Student: The target is bis(5'-nucleosyl)-tetraphosphatase (symmetrical) from Clostridia.

Target sequence: MTEREKIRLLQEMISQKRLKHSLAVRDVAVDLAKEYGADIKKARTAGLLHDSAKGISNDNLLQMAQEFGIVVDDVISTVPSLLHGPIGAKLVQKEFGIEDKEILNAIKIHTLGAEEMTILEKIIFIADYIEPNRTCAGLDELRKKARVNLDSAIRIACDRTLKYHIRNEDLIHPQTLATRNAFLRKDG

Starting minibinder: NEEKSYILIVIKISEDQIQIYLLEIQGGKIIRISSRFDDINDDPFIEDNTEEAREARRREMAEDVAEYAELVKEEYPNVIIIFIN

Tutor: All the structures and binding effects we discuss are computed predictions, not laboratory measurements.

Student: What does the first candidate, S34Y+I46L+L71S, do?

Tutor: Predicted affinity is about the same. On the binder's third strand, Y34 trades serine's hydrogen bond to target E12 for packing against L9 and E12. Loop residue 46 loses its backbone hydrogen bond to target Y164 and lies against Y129, R134 and C136 instead. Helix position 71 gives up only faint contacts. Gains and losses may cancel, and the starting design remains the template for further edits.

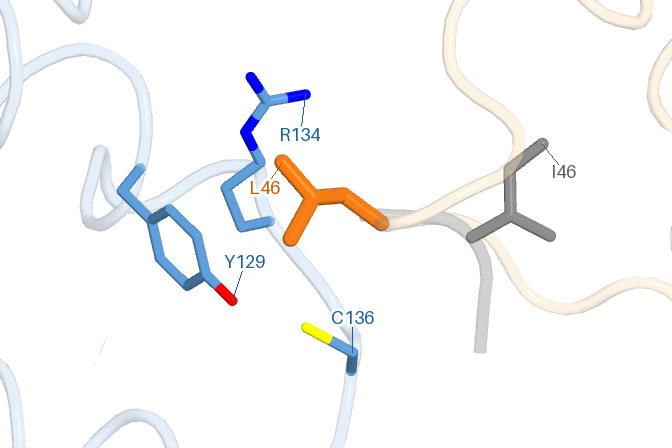
I46L near target Y129, R134 and C136, with the old binder overlaid on the new pose (old side chain gray, new orange, target blue). Here and below, any dashes link polar atoms that lie close in one sampled model; only those that persist from model to model count as bonds in the text.

Student: And E67D+L71Y+E75H, all on the helix?

Tutor: The modelled interface deteriorates. Binder Y71 gains a hydrogen bond to target Q11, but the shorter D67 no longer reaches target Q16, and H75 loses glutamate's salt bridge to target R8. Those losses plausibly outweigh the gain, though no single edit can be blamed.

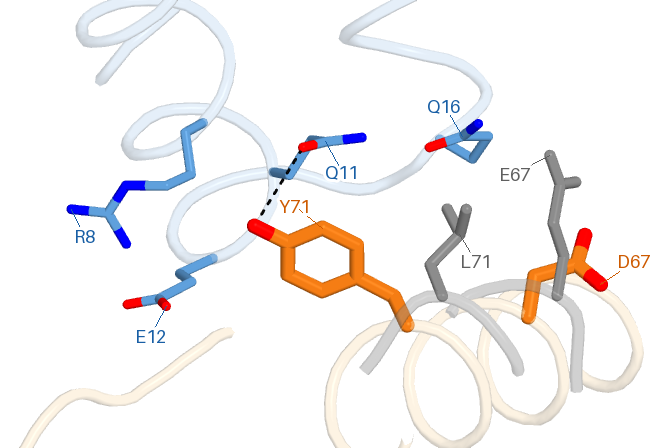
L71Y and E67D, with target R8, Q11, E12 and Q16.

Student: What about I31D, on the third strand?

Tutor: Predicted affinity is lower. Neither side chain keeps contact with the target, but neighbouring binder R32 loses its salt bridge to target E12, and binder E75 ends up near that like charge. The added acid may disturb this charged cluster indirectly.

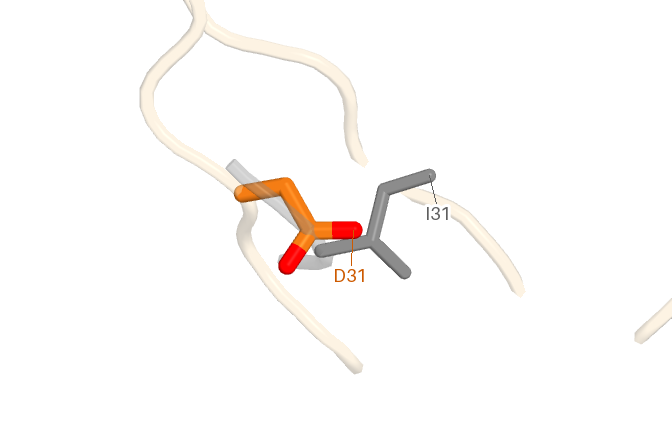
I31D, with the old binder overlaid on the new pose and no target residue near enough to draw.

Student: How does R32M+P44G+L71V fare?

Tutor: Its predicted effect is negative. Uncharged M32 cannot keep the strand's salt bridge to target E12. In the loop, G44 only grazes target Y164, and binder I46 loses its hydrogen bond there, while V71 stays clear of the target. New salt bridges from binder D42 and D43 apparently fail to compensate. Glycine may also loosen the loop, but these effects cannot be separated.

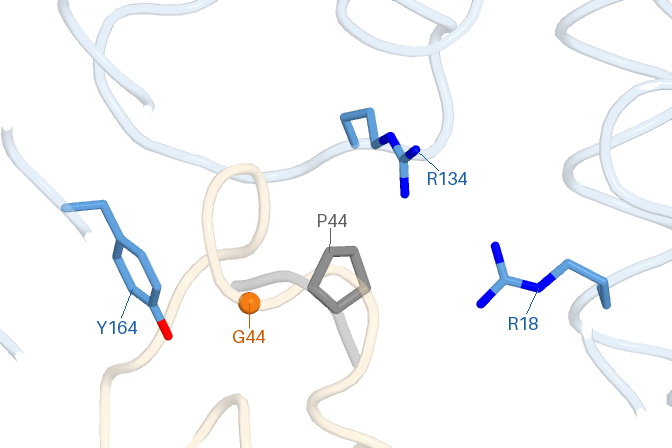
P44G, with target R18, R134 and Y164.

Student: What happens with D38Q, on the third strand?

Tutor: Predicted affinity is much lower. D38 only brushes target S15, yet with glutamine the binder cannot be placed reliably, so there are no new contacts to interpret.

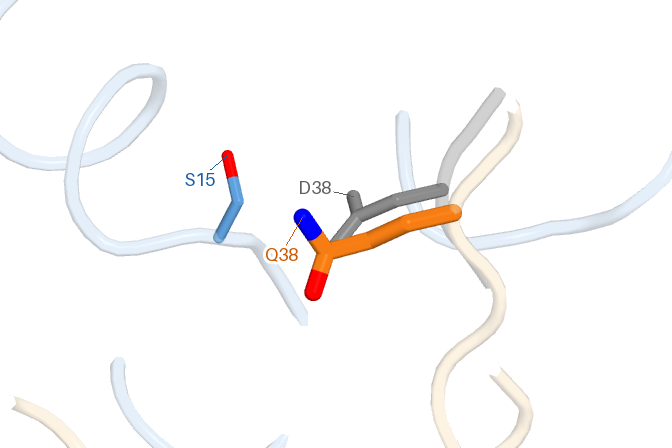
D38Q beside target S15.

Student: And D38H?

Tutor: The modelled interface deteriorates sharply, again without a trustworthy binding arrangement. Both replacements are larger and remove the negative charge, so aspartate's size or charge may matter, perhaps for shaping the adjoining loop. Its slight target contact does not explain so large an effect.

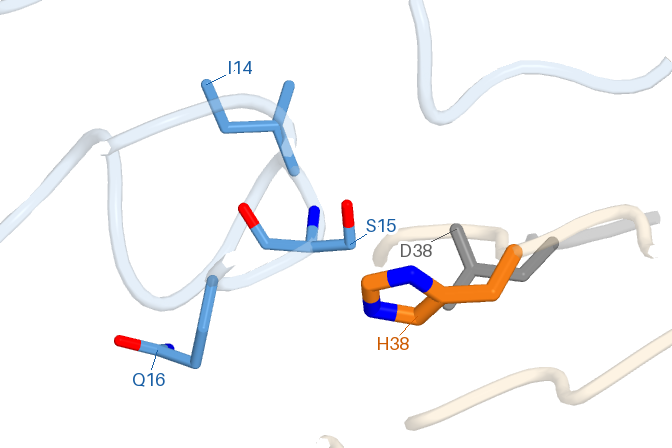
D38H overlaid on the earlier design's pose, with target I14, S15 and Q16.

Student: What comes of S34N+R36Y+F45V?

Tutor: The predicted effect is neutral, so the template stays. N34 preserves the hydrogen bond to target E12. Y36 covers target M13, I14 and S15 as arginine does, and adds G55. In the loop, V45 keeps target Y164 but exchanges Y129 for T161. Each replacement seems to do roughly its predecessor's job.

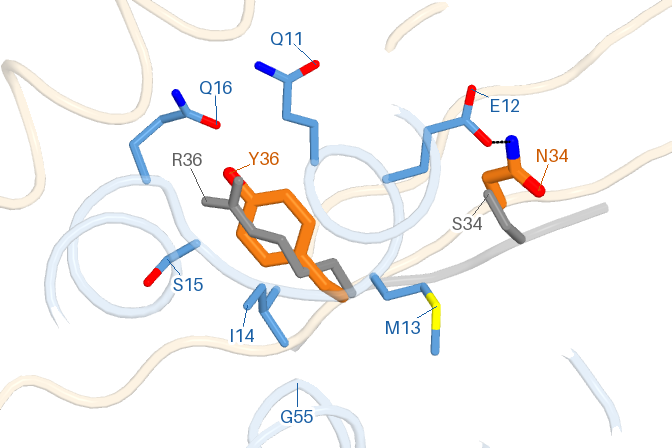
R36Y and S34N, with target Q11 through Q16 and G55.

Student: What does I46T do in the loop?

Tutor: The modelled interface improves, and this becomes the template. The smaller, polar threonine gives up the backbone hydrogen bond to target Y164 and only skims R134 and C136. Meanwhile, binder D42 gains a salt bridge to target R18 and a backbone hydrogen bond to target K54, although binder D43 loses its bridge to target K17. The benefit may come from the loop settling differently.

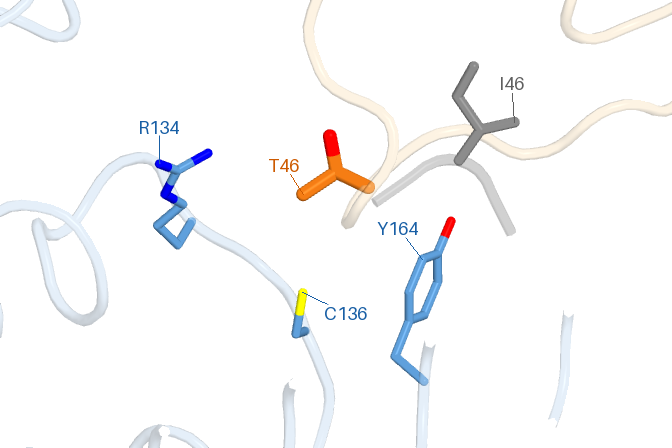
I46T, with target R134, C136 and Y164.

Student: How about I84V, on the fourth strand?

Tutor: The predicted effect is strongly negative. Neither residue engages the target, and the only loss is binder F45's contact with target H165, which hardly accounts for it. Removing a methyl group might weaken the binder's own packing, but that is conjecture.

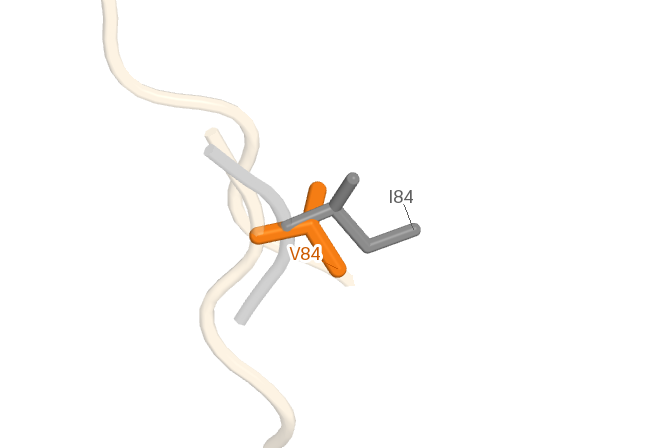
I84V, with no target residue near enough to draw.

Student: And D48E+V72I+Y76R?

Tutor: Predicted affinity hardly moves, and the edits are not kept. Loop position 48 and helix position 72 make no lasting target contact before or after. At loop position 76, arginine turns a faint contact with target E12 into a salt bridge, but also approaches the positive target R8. Attraction and repulsion may offset each other.

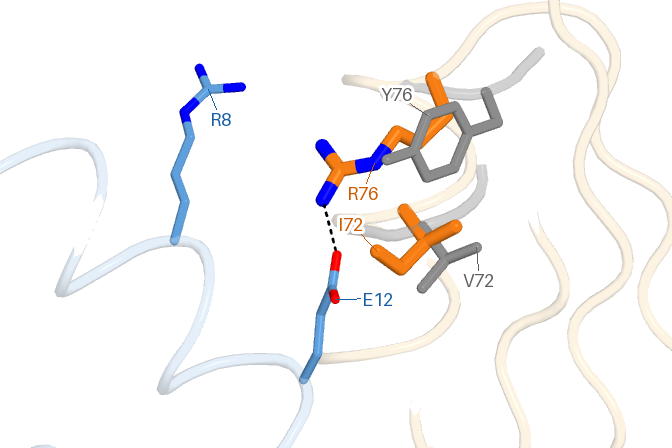
Y76R and V72I, with target R8 and E12.

Student: What is the result of S35A+T46I+V72I?

Tutor: Predicted affinity is higher, making this the new template. Restoring I46 recovers the backbone hydrogen bond to target Y164, while binder P44 loses its own, and binder F45 again meets target Y129. On the third strand, A35 lightly touches target E12, M13 and G55, just as serine does, and I72 now grazes target R8. These two more hydrophobic residues may steady the binder's fold. Since position 46 simply reverts, the advantage over the starting design belongs to that pair, though neither is tested alone.

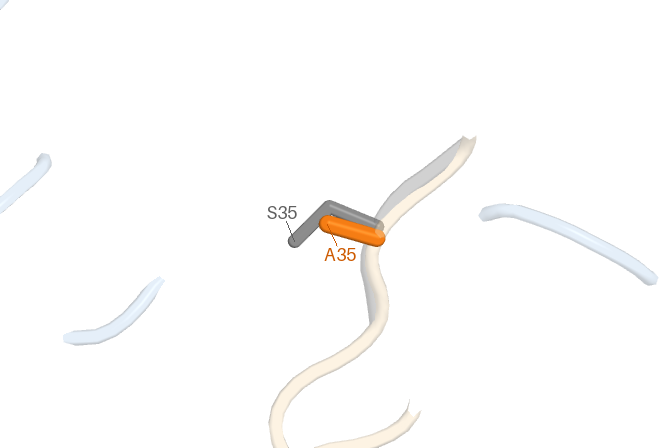
S35A, with no target residue close enough to show.

Student: What about Y68S, on the helix?

Tutor: The modelled interface is about as good as before, so the template stands. Tyrosine rests against target E12, whereas serine hydrogen-bonds to target Q16. Elsewhere, target K17 switches its salt bridge from binder E60 to D43, and binder F37 and D42 each lose a contact. It looks like an even trade overall.

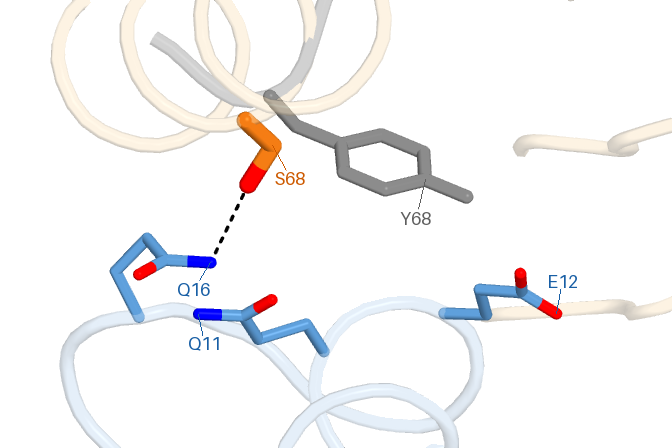
Y68S, with target Q11, E12 and Q16.

Student: How does the loop take P44E?

Tutor: There is no appreciable change in predicted affinity, and proline stays. Proline has only glancing contact with target R134 and Y164, while glutamate forms salt bridges with target R18, K54 and R134. However, it also sits near the acidic target D51. That repulsion, along with the cost of shedding water and losing proline's rigidity, may absorb the gain.

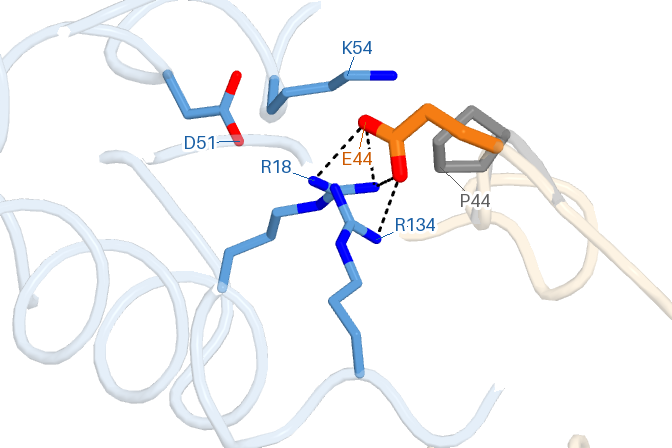
P44E among target R18, D51, K54 and R134.

Student: And F45W next door?

Tutor: The predicted effect is neutral, leaving the template unchanged. Tryptophan keeps phenylalanine's contacts with target Y129, T161 and Y164 and extends to R134, while binder D42 loses its hydrogen bond to target K54. This patch seems to accept a larger ring without rewarding it.

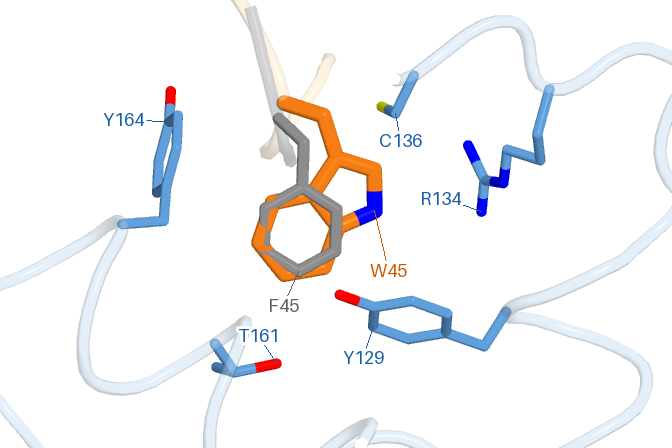
F45W, with target Y129, R134, C136, T161 and Y164.

Student: What does I46M give?

Tutor: The modelled interface deteriorates. Methionine lies against target R134 and C136, the backbone hydrogen bond to target Y164 passes from binder position 46 to P44, and binder F45 loses target T161. Losing the bond at 46 cannot be the whole reason, because threonine loses it too. Isoleucine and threonine both branch near the backbone and may restrain the loop better than flexible methionine, although leucine, which branches farther out, is tolerated alongside other edits.

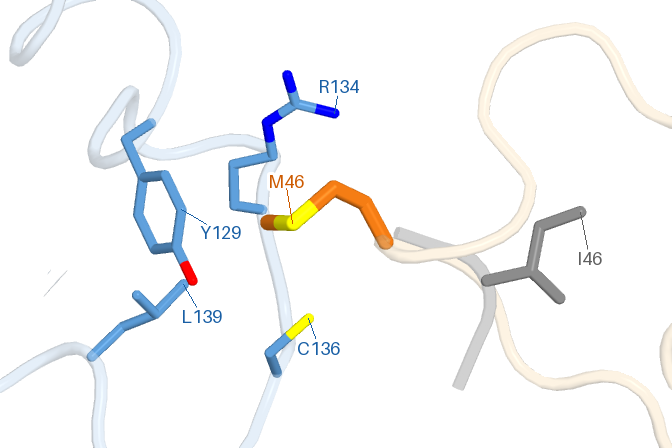
I46M near target Y129, R134, C136 and L139, with the old binder overlaid on the new pose.

Student: Which design is best overall?

Tutor: The one carrying S35A+V72I relative to the start, whose predicted affinity is much higher and whose interface is modelled with confidence.

Its sequence: NEEKSYILIVIKISEDQIQIYLLEIQGGKIIRISARFDDINDDPFIEDNTEEAREARRREMAEDVAEYAELIKEEYPNVIIIFIN

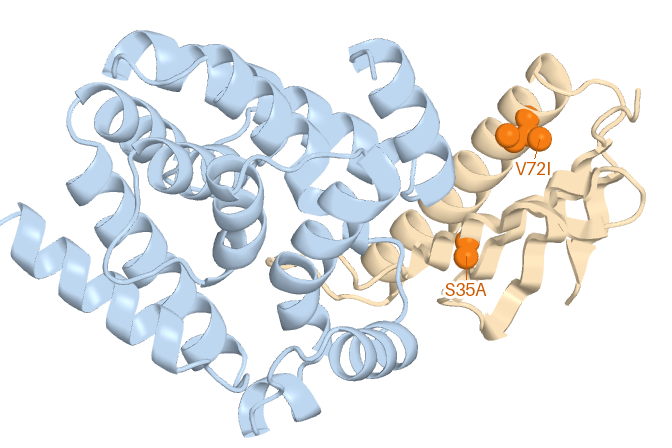
The final complex, with the target pale blue, the binder pale orange and the side chains changed from the start as orange spheres.

Student: So what does this target want from a binder?

Tutor: The predictions favor a strand that pairs its backbone with target G55 through binder F37, whose ring meets target I56 and S57. A large side chain at binder 36 covers target M13 to S15. Target E12 is served by a positive charge at binder 32, a hydrogen-bonding group at 34, and packing from L22 and Y68.

On the helix, they favor acids: binder E60 for target K17, E75 for target R8, D64 for the backbone of target Q16 and K17, and E67 long enough to reach Q16. In the loop, binder D42 engages target R18 and K54, a hydrophobic residue at 45 sits against target Y129, T161 and Y164, and isoleucine or threonine suits 46.

They also favor keeping binder A35 and I72 together, and preserving D38 and I84 despite their scant or absent target contact. They argue against aspartate at 31, methionine at 46, and combinations that strip away the charged partners of target R8 or E12. Extra bulk or extra salt bridges alone need not raise predicted affinity.